The binder covers a face of the gammaproteobacterial ribonuclease P protein component where β-strands meet neighbouring loops and the start of a helix. Lysines and arginines surround exposed hydrophobic side chains on this surface.

Target sequence: MRNPKKKNPNLTKLFSCKSFRVLKKDNGDGFEVSISKKYFKLAVDRNKIKRRIKEIIRKNGYSDFLSNGFVFSVFRPFAELSYENANKEIQEAIEEIKKIS

Starting design, a 66-residue helical minibinder: NPLPPAFRVDVDEFLQLSVEEQKRRVEYYERLFKENYGKMSPAERYAAENIIWELVDLYELHARNQ

The two are predicted to dock like this:
Amino acid sequence: MRNPKKKNPNLTKLFSCKSFRVLKKDNGDGFEVSISKKYFKLAVDRNKIKRRIKEIIRKNGYSDFLSNGFVFSVFRPFAELSYENANKEIQEAIEEIKKIS
Amino acid sequence: NPLPPAFRVDVDEFLQLSVEEQKRRVEYYERLFKENYGKMSPAERYAAENIIWELVDLYELHARNQ
């Protein structure tokens, strides 16, 4: 199907790896960690992942990424990472995003 | 990367689809996974599942931002 007037998505992909993706909402504010209930069925598990991501971002001085419409989409491999490796991957993602902005 | 060719997805193209088109695309891959489950190795199943779940996440994110 061709759609000459595409449904204009309000999301721009900024970074992608096996464990997560970072997107930005056009003209958005706030911050979101997106975790599908299909593979993370328990709210406690989803909240633990959200807290870990926010902690890593704050601890590394990236607090500007906790606003301005950023979305962290989290996939199953992220849950398998140690804190150290999650920290490393998020730092790499944010530093790559900074290079293109 | 053991991803079977049938599950190679252009994520940039997927992001441009409407919410309804995204839903149909996710449902298509979910059916394809079930139909081909026995023909895939464990590594292929893991990779295909991850792609499907990435698309589900994008669809759900898009749907709730409508």

All structures and changes in binding are computed predictions, unconfirmed by measurement. Each mutant is made from the incumbent, the best design so far, and mutations always refer to the binder.

Glu54Gln+Leu61Ile changes helix 3, where Glu54 forms a salt bridge with target Arg21 and lies against Phe75, and Leu61 rests on target Leu11 and Val71. In the prediction, the pair seems to help binding greatly, and it becomes the incumbent. Gln54 hydrogen-bonds to Arg21 and keeps Phe75, while Ile61 meets target Leu11 and Ser34. Binder Val11 also reaches Arg21, and binder Trp53 bonds to the backbone of target Val74. The helix may sit better, though neither mutation can be credited alone.

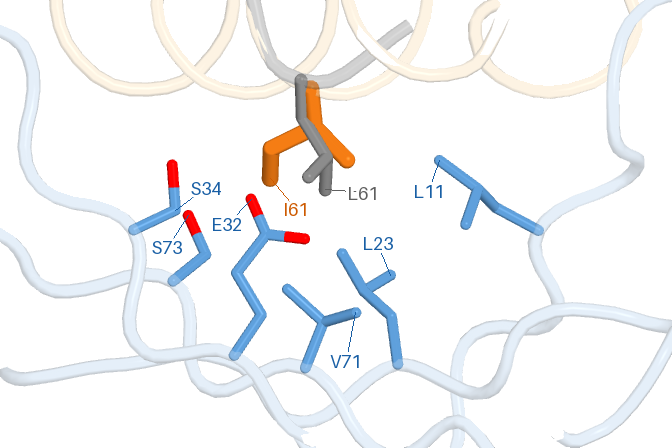
Leu61Ile near target Leu11, Ser34 and Val71, with the old side chain gray, the new one orange and target residues blue. The close-ups each come from a single predicted structure, whose polar contacts are dashed; the text follows the consensus of the predictions, so the two can differ.

Val11Leu+Gln54Arg+Glu60Gln alters Val11 and Gln54, both touching target Arg21, and Glu60, which hydrogen-bonds to target Ser36. This is probably a far worse binder, by computation, and is dropped. No reliable bound arrangement emerges. Repulsion between the new arginine and Arg21 is one possible cause.

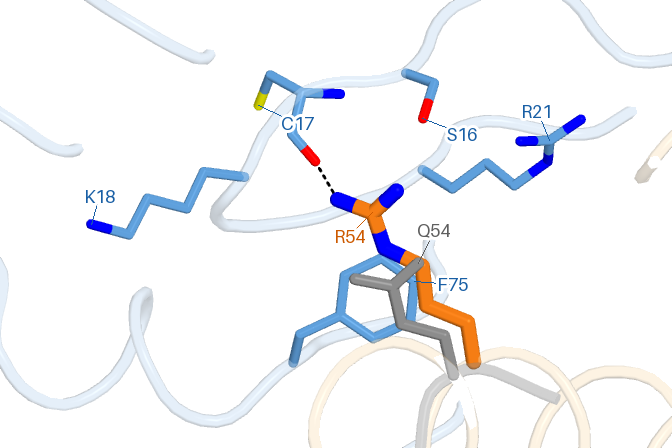
Gln54Arg beside target Lys18, Arg21 and Phe75.

Glu49Ala replaces a helix 3 glutamate paired with target Arg76. Due to this mutation, the modelled interaction is undermined, and the incumbent stays. Ala49 only grazes target Tyr39. Binder Asn50 loses its bond to Arg76, and binder Trp53 lets go of target Phe40 and Val74, suggesting that the salt bridge steadies its neighbours in this design.

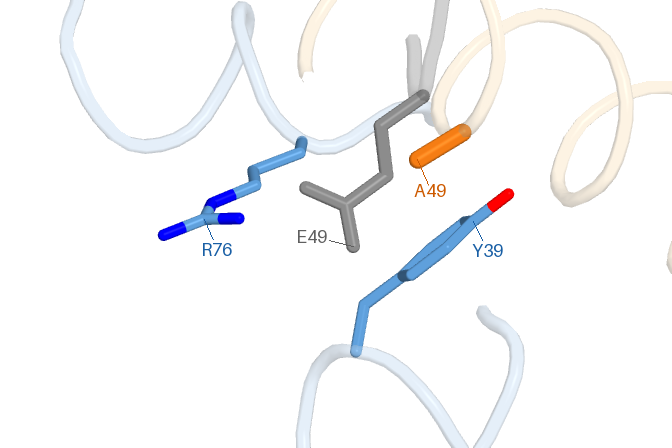
Glu49Ala with target Tyr39 and Arg76.

In Leu15Glu+Ile61Val+Arg64Gln, the outgoing Leu15 brushes target Lys13, Ile61 sits on target Leu11 and Ser34, and Arg64 pairs with target Glu32 and bonds to Ser34. The set seems to hurt predicted binding severely and is discarded. The model cannot place the binder with confidence. A smaller hydrophobic side chain and a missing charge could both loosen the end of helix 3.

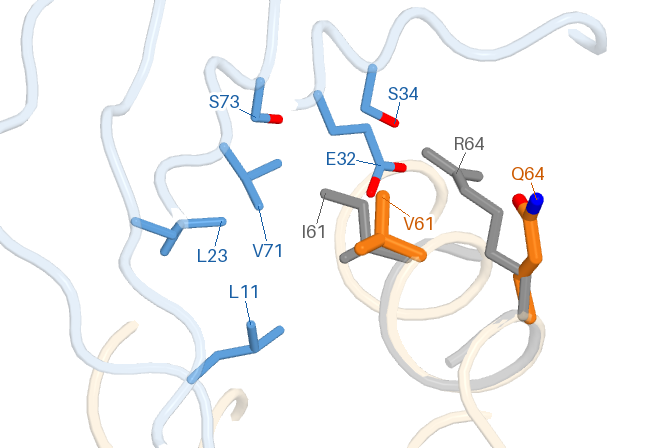
Ile61Val+Arg64Gln overlaid on the earlier pose, near target Leu11, Glu32 and Ser34.

Asp12Ser+Glu30Lys changes acids on helices 1 and 2 that form salt bridges with target Lys13 and Lys38, respectively. The expected result is a much poorer binder, so both acids stay. The mutant has no dependable docking position. Removing one negative charge and reversing another probably suits this basic surface badly.

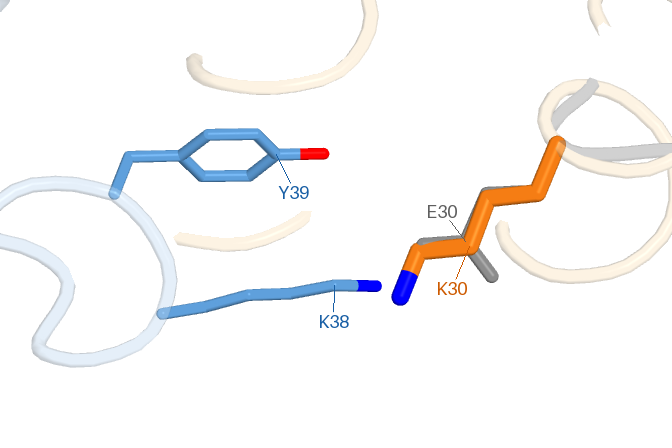
Glu30Lys overlaid on the earlier pose, beside target Lys38 and Tyr39.

Ile51Gln+Trp53Glu+Asp57Ser alters the middle of helix 3. Ile51 has no lasting partner, Trp53 lies among target Tyr39, Phe40, Phe75 and Arg76, and Asp57 hydrogen-bonds to target Ser34 and Ser73. With these mutations, the computed interaction is reinforced, giving a new incumbent. Glu53 still lies against Tyr39 and Phe75, and engages Arg76 through a salt bridge and a bond to its backbone. Ser57 rests on Phe75, while Gln51 stays out of contact. Binder Tyr46 and Glu49 release Arg76, and binder Val11 leaves target Arg21. Glu53 may take over as the arginine's partner, but its contribution is not isolated.

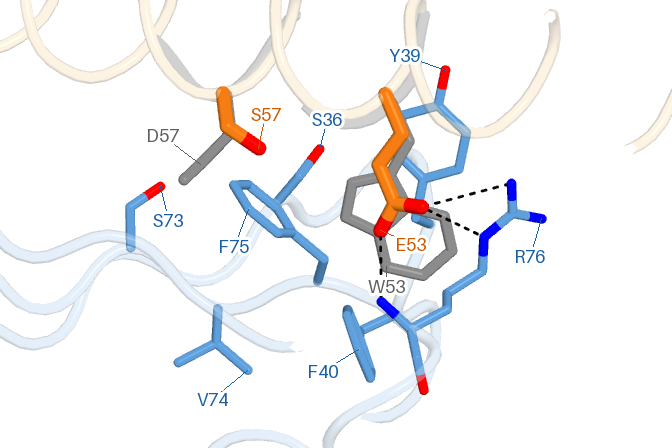
Trp53Glu+Asp57Ser among target Tyr39, Ser73, Phe75 and Arg76.

Val56Leu+Leu58Thr+Gln66Trp replaces Val56, which touches target Tyr39, Leu58, which covers target Arg21 and Leu23, and the terminal Gln66, which skims target Lys6. The combination appears to hurt binding in the model and is set aside. Leu56 adds target Lys38, and Trp66 spreads over target Lys6, Asn8 and Pro9, but Thr58 hardly reaches Arg21. Gains at the rim may fail to repay lost hydrophobic packing at the centre.

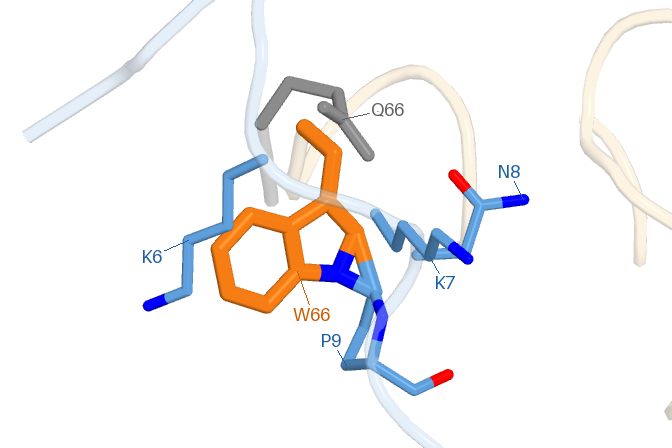
Gln66Trp alongside target Lys6, Asn8 and Pro9.

Glu53Arg+Glu60Leu exchanges the acids that engage target Arg76 and Ser36. The prediction points to a far weaker binder, and the incumbent stands. No convincing complex is found. Arg53 would plausibly repel Arg76, and a leucine side chain cannot hydrogen-bond to Ser36.

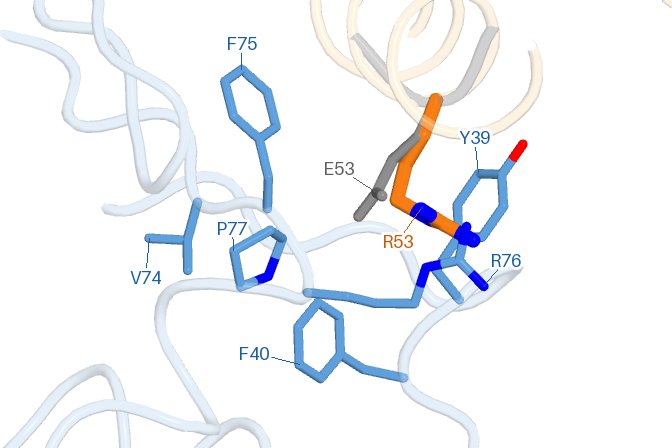
Glu53Arg overlaid on the earlier pose, near target Tyr39, Phe75 and Arg76.

Ala63Leu enlarges a helix 3 residue that has no regular contact with the target. Owing to this mutation, the predicted interaction is strengthened, and Leu63 is carried forward. The leucine makes no regular contact either, so the interface contacts do not explain the gain.

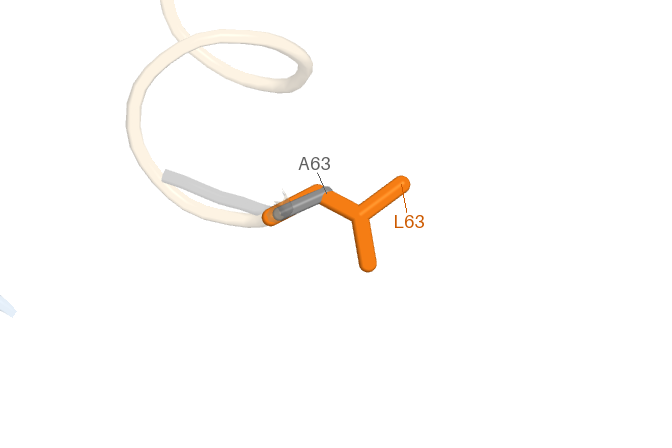
Ala63Leu, with no target residue close enough to draw.

Ser57Asn+Arg64Met changes Ser57, against target Phe75, and Arg64, the partner of target Glu32 and Ser34. This pair seems to reduce computed binding and is not kept. The binder adopts a different pose, in which neither new residue holds on to the target. Loss of the Glu32 salt bridge may contribute to the shift.

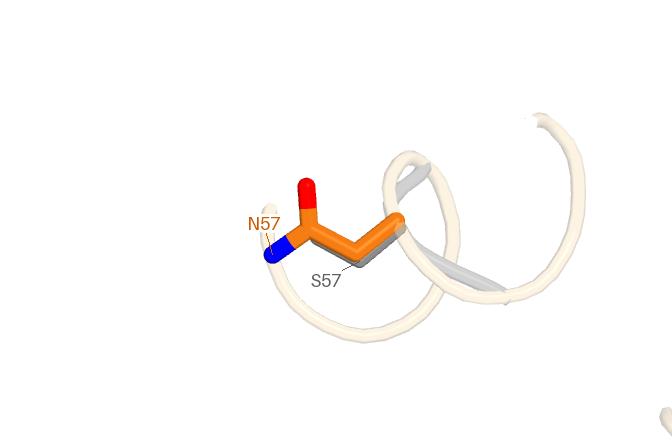
Ser57Asn with the old binder overlaid on the new pose and no target residue within drawing range.

Glu53Asp+His62Arg shortens the acid that holds target Arg76 and replaces a histidine lightly touching target Asn8. It is probably a much worse binder, according to the model, and is rejected. Its placement on the target is uncertain. Aspartate may lack the reach that glutamate uses here, or Arg62 may be unwelcome near the target's lysine-rich N-terminus.

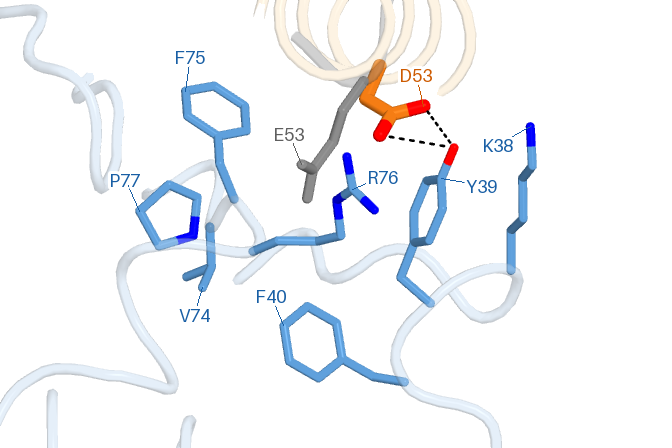
Glu53Asp with target Tyr39, Phe75 and Arg76.

Gln54Asn takes a methylene from the side chain that bonds to target Arg21 and leans on Phe75. Due to this change alone, the predicted interaction is severely undermined, and Gln54 stays. No trustworthy pose results. Since the amide is preserved, side-chain length is likely to matter here.

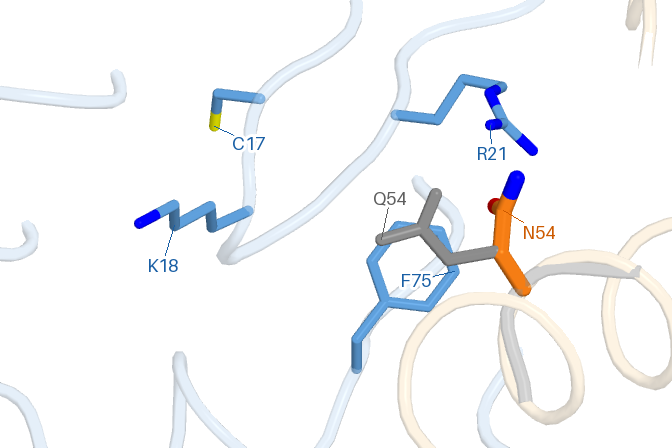
Gln54Asn overlaid on the earlier pose, beside target Arg21 and Phe75.

Glu21Trp+Asn50Glu concerns the periphery, where binder Glu21 just reaches target Lys7 and Asn50 grazes target Arg76 and Pro77. The mutations seem to hurt modelled binding and are left behind. Trp21 finds no stable partner, and Glu50 only brushes target Lys18 and Pro77. Such faint contacts offer no clear explanation.

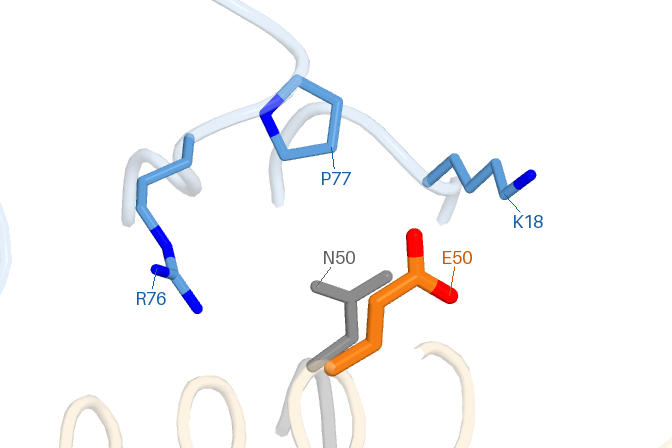
Asn50Glu near target Lys18, Arg76 and Pro77.

His62Thr puts a smaller, branched residue in place of the histidine that skims target Asn8. Computation marks it as a probable better binder, and it becomes the incumbent. Thr62 settles against Asn8, which now also hydrogen-bonds to the backbone of binder Leu17 and Val19, while Ile61 adds target Leu23. Removing the ring may let the target's N-terminal loop come closer.

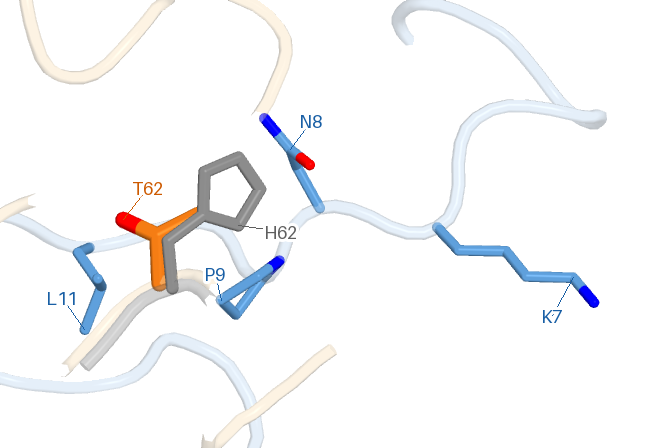
His62Thr beside target Asn8, Pro9 and Leu11.

In Val11Leu+Leu58Ala+Asn65Asp, the original Val11 touches target Lys13 and Arg21, and Leu58 covers target Arg21 and Leu23. Asn65 lies on target Pro9 and hydrogen-bonds to Lys25 and Glu32. Together the mutations weaken the predicted interaction, leaving the incumbent in place. Leu11 of the binder keeps the valine's partners, and Asp65 forms a salt bridge with Lys25 but gives up Pro9 and Glu32. Ala58 scarcely meets Arg21, and Ile61 loses target Leu23 and Val71. Thinner central packing may again outweigh a gain at the edge.

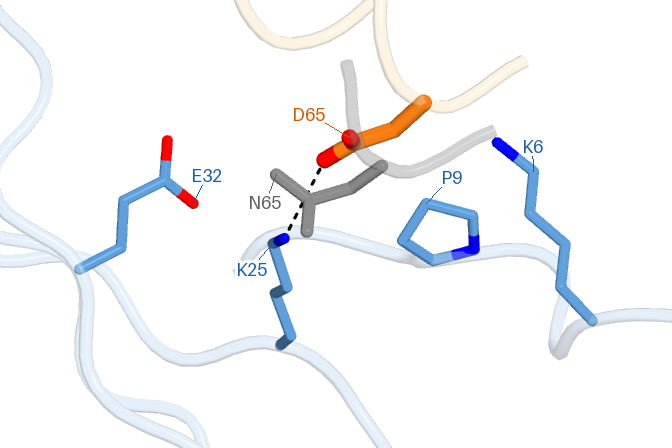
Asn65Asp with target Pro9, Lys25 and Glu32.

Gln54Glu+Ile61Thr restores the starting acid beside target Arg21 and Phe75, and replaces the isoleucine nestled among target Leu11, Leu23, Ser34 and Val71. The pair seems to impair binding in the prediction and is not adopted. Glu54 regains its salt bridge, and Thr61 keeps Leu11 and bonds to Ser34, but leaves Leu23 and Val71. A small polar residue is probably a poor match for this hydrophobic patch, although Glu54 could share responsibility.

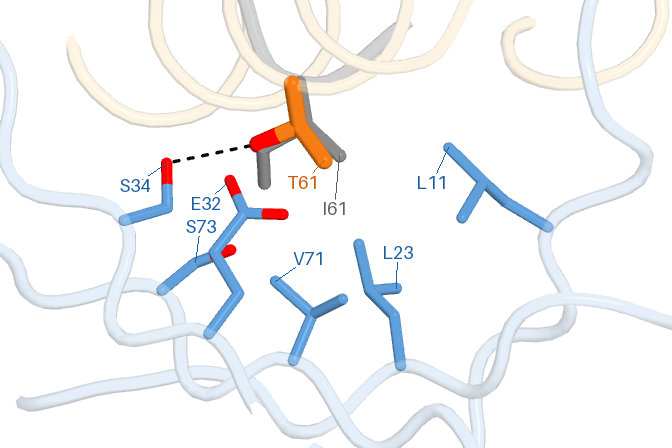
Ile61Thr among target Leu11, Leu23, Ser34 and Val71.

The best design overall is Ile51Gln+Trp53Glu+Glu54Gln+Asp57Ser+Leu61Ile+His62Thr+Ala63Leu. It is predicted to bind far better than the starting design, with a confidently modelled interface.

Final sequence: NPLPPAFRVDVDEFLQLSVEEQKRRVEYYERLFKENYGKMSPAERYAAENQIEQLVSLYEITLRNQ

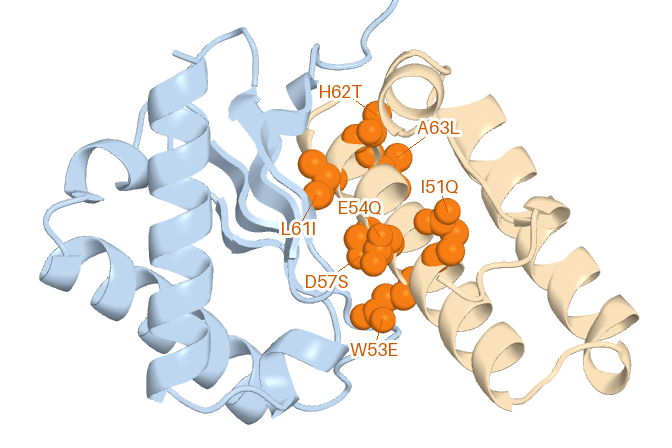
The whole final complex, with the target pale blue, the binder pale orange and side chains that differ from the start as orange spheres.

The predictions favor a binder whose helix 3 carries the interface with a hydrophobic centre: Leu58 on target Arg21 and Leu23, and Ile61 on target Leu11, Leu23 and Val71. Beside it they favor long polar side chains, Glu53 for target Arg76 and Gln54 for target Arg21, which join the small Ser57 around target Phe75. Threonine at 62 suits target Asn8, and leucine at 63 helps for reasons the contacts do not reveal.

Around the rim, the favored design keeps complementary partners: binder Asp12 for target Lys13, Glu30 for target Lys38, Glu60 for target Ser36, Arg64 for target Glu32 and Asn65 for target Lys25. The clearest thing to avoid is shortening Gln54. With less certainty, because the mutations come in combination, the predictions also disfavor shrinking positions 58 or 61, shortening Glu53, removing Arg64, and placing positive charges at 30, 53 or 54, opposite the target's own.